User: How can a small protein cover a site that mixes exposed nonpolar helix faces with polar loops and a charged arginine? The target is an RpiB/LacA/LacB family sugar-phosphate isomerase from Lachnospiraceae.

Target sequence: MKVAIGSQRTGFPLKEAVKAALLSEGYEVLDLGSQTAQENYDFVEMVKNVAGTIKDGICEKGIVICGSGAGASLVANKIKGIYCVACESVFMAEKITPYNNCNVMAMGAYPVSLHQGAQMAVRFVKSSWGDGFSEEEKENLAKVYEKIRGVEAEFFR

Starting 92-residue minibinder: GAIAQQKAVIAELKAAYAAYQNGEITPYEIGDELARLATQMIQIQKAHRDSGDTTLSEQELEDLVDEFFDIADDAFFEAPLDMLEEDPNDFL

The predicted pose of the binder on its target:
Amino acid sequence: MKVAIGSQRTGFPLKEAVKAALLSEGYEVLDLGSQTAQENYDFVEMVKNVAGTIKDGICEKGIVICGSGAGASLVANKIKGIYCVACESVFMAEKITPYNNCNVMAMGAYPVSLHQGAQMAVRFVKSSWGDGFSEEEKENLAKVYEKIRGVEAEFFR
Amino acid sequence: GAIAQQKAVIAELKAAYAAYQNGEITPYEIGDELARLATQMIQIQKAHRDSGDTTLSEQELEDLVDEFFDIADDAFFEAPLDMLEEDPNDFL
């Protein structure tokens, strides 16, 4: 699996901890944002680049990091086909894909520590849609997901 | 070994954090150091895990990881706040 990641400069140390953790687990990582803590990379462009790799089928999942996590998630969710949740806990990071088939996780440098953020990244990337659910429960999850996609189709023409 | 490597990385972190607290390096410079040192700690853990070496105390290895991240997470909390005071757009 190839994973797209990126940050703006405030999140650069967290993004590097995430990168190291994913590489140590054997994932390929495409790094699309600030390359130093000093580089002032536009976070909107970083999120668009990460989402682009997912839309193009280059990467399966993305992780986007900004100061609060809020801006990155807002931008990501304006892009058709991208389903992003900003996470601040390992619990949520590990559940957003199994529950809702999310393909992008956002994190904020202010609320997320280096150690916890690295753990969150691994849990998010390892998870798959429907993990831990019965076949009946997966059918119900699929119906909900199709309703969410229906909202997207109606409003993102 | 892995314990000696961890201790060296922690010593570097302590020196970098002290330099930051003394105003000798910028919030951006400590950010680059945090990125490098956290990467090294994660790589040391992986190399030890992959080696299959059972001669080292797993408790001491865990304690050193905890010590590293206790210090690093403090610096990572402080540096972005100092950046924000210099450029409010860094909050986003």

Model: It has to fit the nonpolar surface while offering partners to the polar groups it shields from water. Every structure and outcome here is computed, with nothing measured in a lab. Each candidate is compared with the reference, the best design so far. Residues are the binder's unless I assign them to the target.

User: True or false: the Gln6 to Met candidate and the reference are predicted to bind about equally.

Model: True, about equally. Neither side chain keeps in contact with the target from this spot in helix 1. The starting design remains the reference.

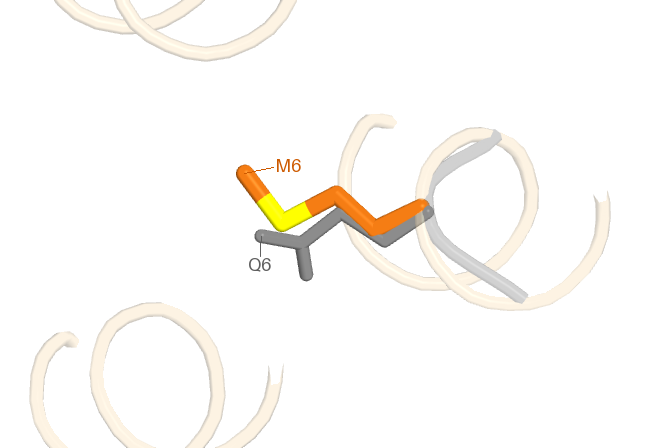
Gln6 to Met, with the old side chain gray and the new one orange; target residues, blue in close-ups, are too distant to appear. Throughout, dashed lines are the polar contacts of just the one model drawn; some don't hold up in repeat predictions, and the text doesn't count them.

User: Say whether Tyr28 to Ile together with Phe69 to Arg hurts or helps predicted binding.

Model: It hurts greatly. Tyr28 in helix 2 rests against target Arg9, Ala37 and Gln38, while Phe69 in helix 3 covers target Leu114 and His115. With both rings replaced, the binder cannot be placed reliably, and the pair is dropped.

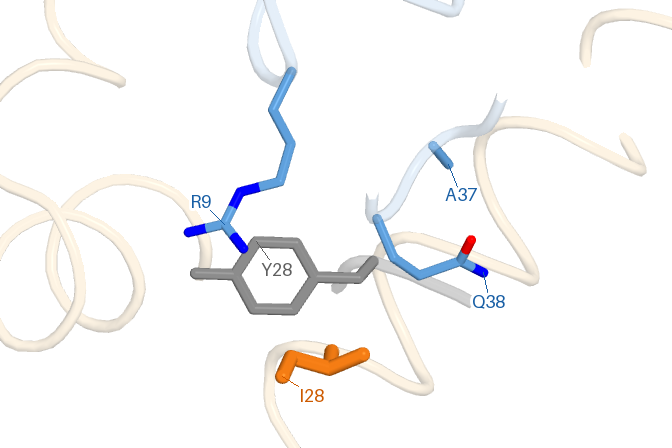
Tyr28 to Ile, beside target Arg9, Ala37 and Gln38.

User: Would Ala72 to Gly with Phe76 to Leu alter binding?

Model: Yes, it is predicted to be much weaker, so the reference stands. In helix 3, Ala72 only grazes target Leu114, but Phe76 sits among target Pro13, Leu14, Ala109 and Leu114. No dependable bound arrangement emerges afterward. Leucine may underfill that patch, or glycine may loosen the helix.

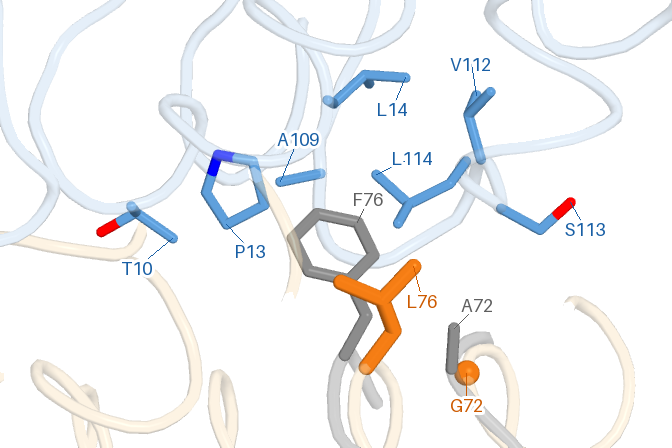
Phe76 to Leu and Ala72 to Gly, near target Pro13, Leu14, Ala109 and Leu114.

User: Is Tyr28 to Ile alone an upgrade or a downgrade?

Model: A large predicted downgrade, and it is discarded. This change is enough to leave the binder's placement uncertain. A short, branched side chain probably cannot span target Arg9, Ala37 and Gln38 as the flat ring does.

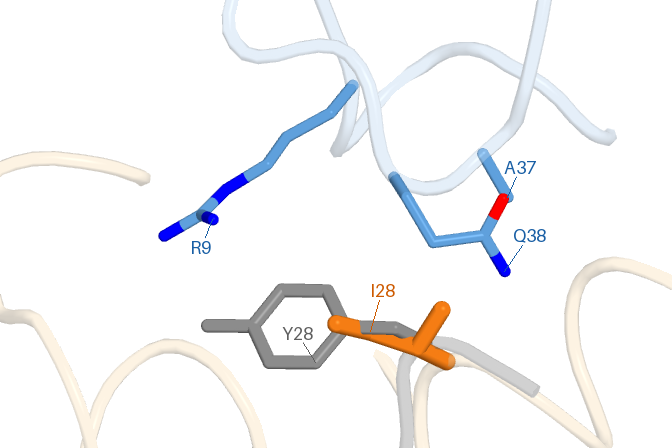
Tyr28 to Ile, with target Arg9, Ala37 and Gln38.

User: Tell me what Ala38 to Val does to affinity.

Model: It raises predicted affinity. Alanine makes no lasting contact from this helix 2 position, whereas valine reaches target Ala17, plausibly filling a small nonpolar gap. Val38 joins the reference.

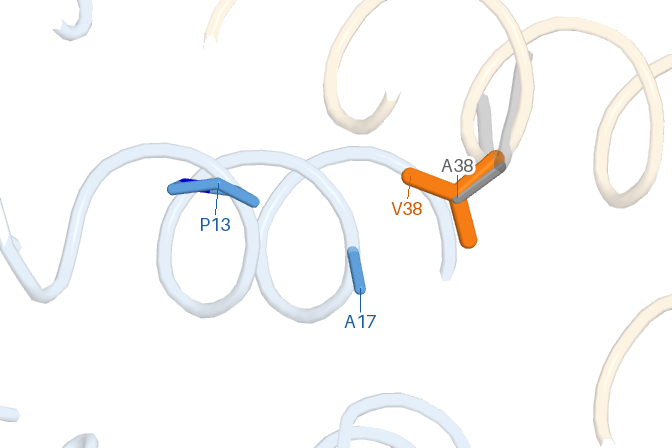
Ala38 to Val, near target Pro13 and Ala17.

User: The Asp32 to Asn candidate binds about as well as the reference. True or false?

Model: True, as modelled. Both side chains, on helix 2, touch target Ala37 and hydrogen-bond to its backbone and to target Gln38, suggesting that the charge is dispensable. Asp32 stays.

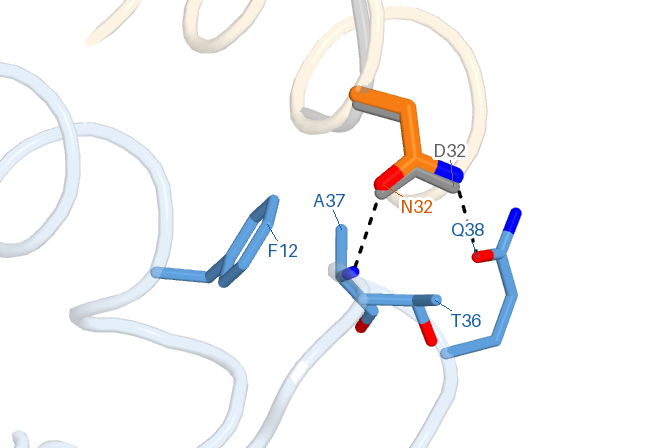
Asp32 to Asn, beside target Phe12, Thr36, Ala37 and Gln38.

User: Does Asn89 to His hurt or help?

Model: Neither, in the prediction. Either residue merely brushes target Gln8 from the binder's terminal loop, and the reference is unchanged.

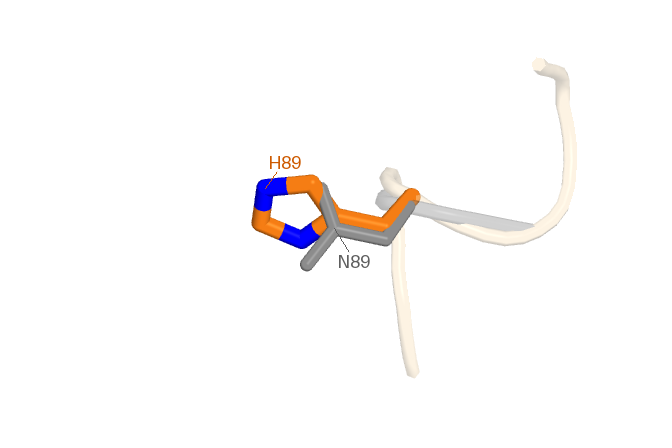
Asn89 to His, with no target residue near enough to draw.

User: Would Phe91 to Trp plus Leu92 to Asn bind any differently?

Model: Yes, more strongly by prediction, and both enter the reference. In the terminal loop, Trp91 keeps phenylalanine's contacts with target Ser68 and Tyr110 and adds hydrogen bonding to that serine. Asn92 still lies against target Phe43, as leucine does, but also meets target Gly71 and bonds backbone to backbone with target Gly69 through Ala72. Elsewhere, Ala35 gains contact with target Pro13, and Pro80 with target Ala109. Better polar pairing may explain the gain, though this candidate cannot apportion the credit.

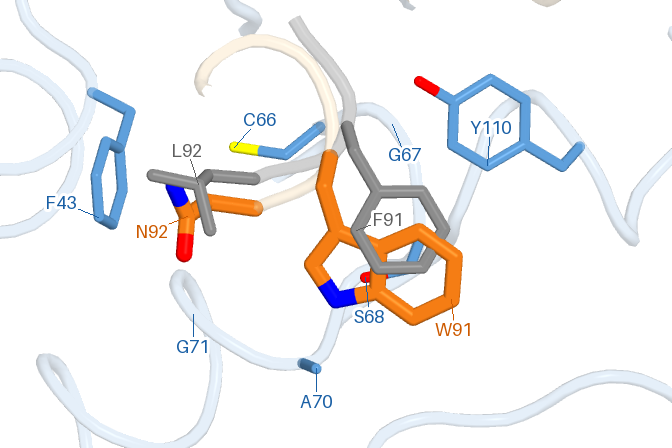
Leu92 to Asn and Phe91 to Trp, among target Phe43, Ser68, Gly71 and Tyr110.

User: Upgrade or downgrade: Asp90 to His?

Model: A predicted downgrade, so Asp90 stays. This loop aspartate forms a salt bridge with target Arg9. Histidine only leans on that arginine, although it hydrogen-bonds to target Thr10. Neighboring contacts shift too, with Asn92 losing some backbone bonds. The missing negative charge is a likely cause.

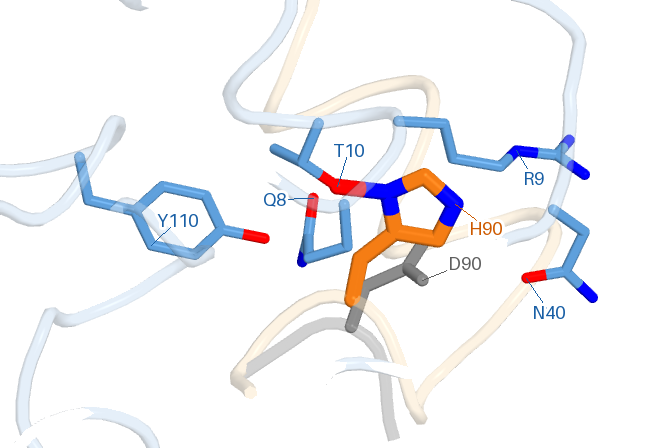
Asp90 to His, near target Gln8, Arg9, Thr10 and Tyr110.

User: What does Asn92 to Ile do to affinity?

Model: It lowers the computed affinity and is set aside. Isoleucine still touches target Phe43, but its backbone pairs with target Gly67 instead of Gly69 through Ala72, and Trp91 loses some bonding to target Ser68. Asparagine seems to seat the tail better, at least alongside Trp91.

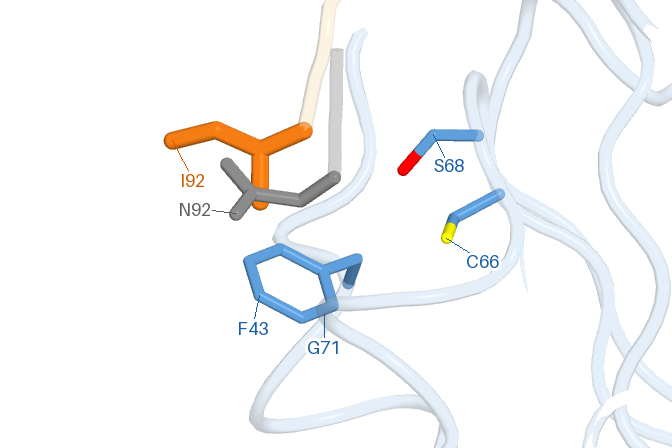
Asn92 to Ile, with target Phe43, Cys66, Ser68 and Gly71.

User: True or false: Leu34 to Met leaves binding about the same.

Model: False; it is predicted to bind worse, and Leu34 is retained. Both residues meet target Pro13 from helix 2, so the contacts do not explain the loss.

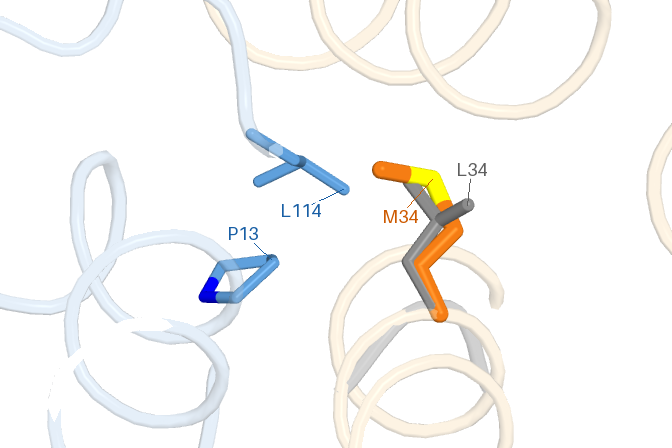
Leu34 to Met, beside target Pro13 and Leu114.

User: Say whether Phe69 to Arg with Asp73 to Glu hurts or helps.

Model: It hurts predicted binding, so neither is kept. On helix 3, Glu73 preserves aspartate's contact with target Ser113 and its bond to the target Leu114 backbone, adding packing there and a bond to the target His115 backbone. Arg69 keeps target His115 but loses target Leu114. Removing the aromatic cover may outweigh the additions, but neither change is tested alone.

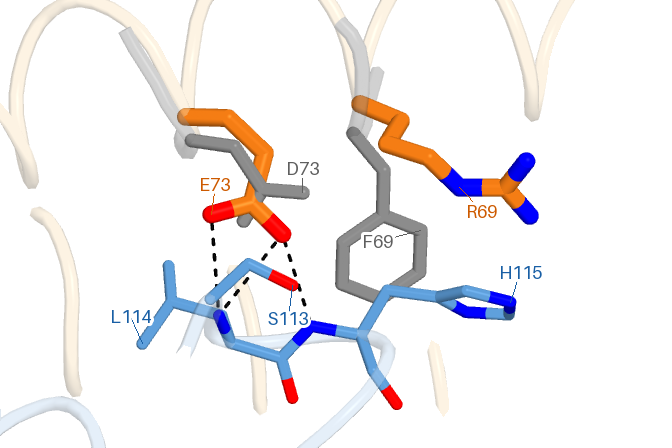
Asp73 to Glu and Phe69 to Arg, by target Ser113, Leu114 and His115.

User: Would Asp73 to Thr with Asp90 to Tyr make a difference?

Model: Yes, expected binding is far weaker, and the reference holds. The aspartates engage the target's Leu114 backbone and Arg9 side chain, respectively. Both links may be lost, but the new complex is too uncertain to show it.

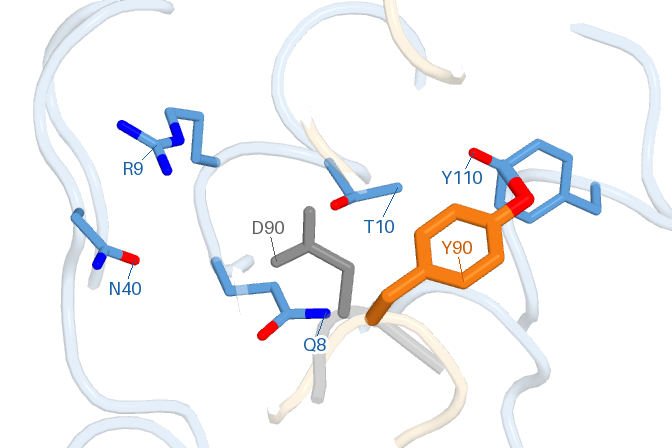
Asp90 to Tyr, near target Gln8, Arg9, Thr10 and Tyr110.

User: Is Pro80 to Asn an upgrade or a downgrade?

Model: A predicted upgrade, and it becomes the reference. Proline touches target Ala109 and Tyr110, while asparagine keeps only the tyrosine. Asn92 also loses its backbone bonds to target Gly69, Ala70 and Ala72, so the contacts do not account for the gain. Removing proline might relax helix 3.

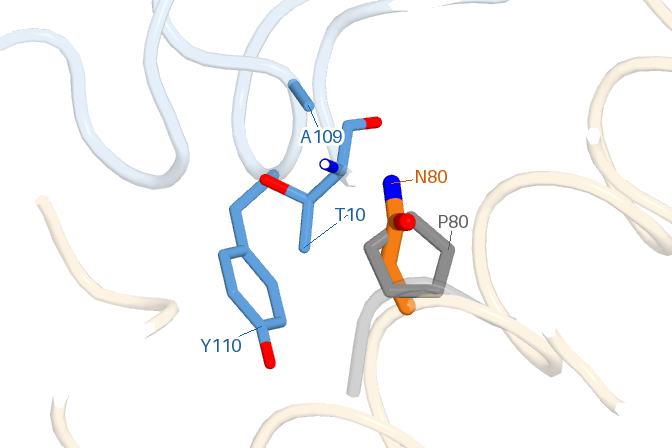
Pro80 to Asn, beside target Thr10, Ala109 and Tyr110.

User: Tell me what Asp32 to Thr with Val65 to Pro does to affinity.

Model: It lowers predicted affinity, and both are dropped. Thr32 still bonds to target Gln38 but lets go of target Ala37. Pro65 loses valine's faint contact with target His115, and Asp90 slips off target Thr10. Threonine's shorter reach or proline's distortion of helix 3 could be responsible.

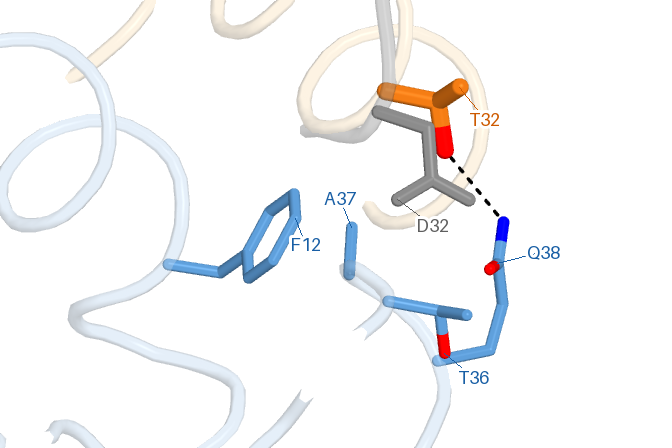
Asp32 to Thr, with target Phe12, Thr36, Ala37 and Gln38.

User: Which design comes out best, and what does this target want?

Model: The best carries Ala38 to Val, Pro80 to Asn, Phe91 to Trp and Leu92 to Asn, and is predicted to bind far better than the start.

Final sequence: GAIAQQKAVIAELKAAYAAYQNGEITPYEIGDELARLVTQMIQIQKAHRDSGDTTLSEQELEDLVDEFFDIADDAFFEANLDMLEEDPNDWN

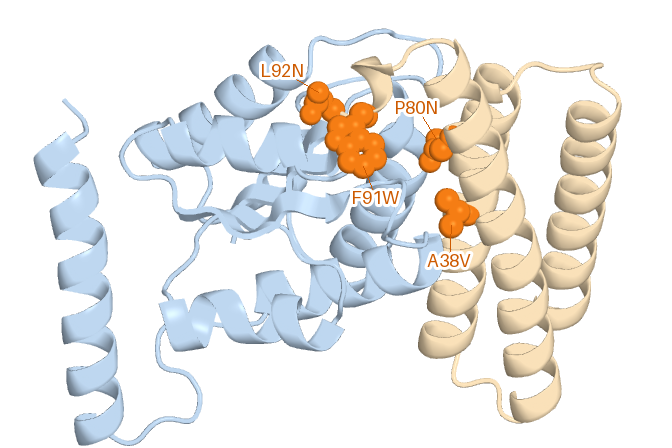
The final complex, with the target pale blue, the binder pale orange and side chains that differ from the start as orange spheres.

The predictions favor an aromatic ring at 28 against target Arg9, Ala37 and Gln38, leucine at 34 on target Pro13, and valine at 38 on target Ala17. Phe69, Asp73 and Phe76 around target Leu114 also look worth keeping, though that evidence comes from paired changes.

Among the other polar positions, they favor aspartate or asparagine at 32 for hydrogen bonding, asparagine over proline at 80, and a negative charge at 90 facing target Arg9. At the tip, they prefer Trp91 with a small, polar Asn92 beside target Ser68 and Gly71.

They disfavor isoleucine at 28 or 92, methionine at 34 and histidine at 90. Less certainly, they argue against putting glycine at 72 or proline at 65 within helix 3.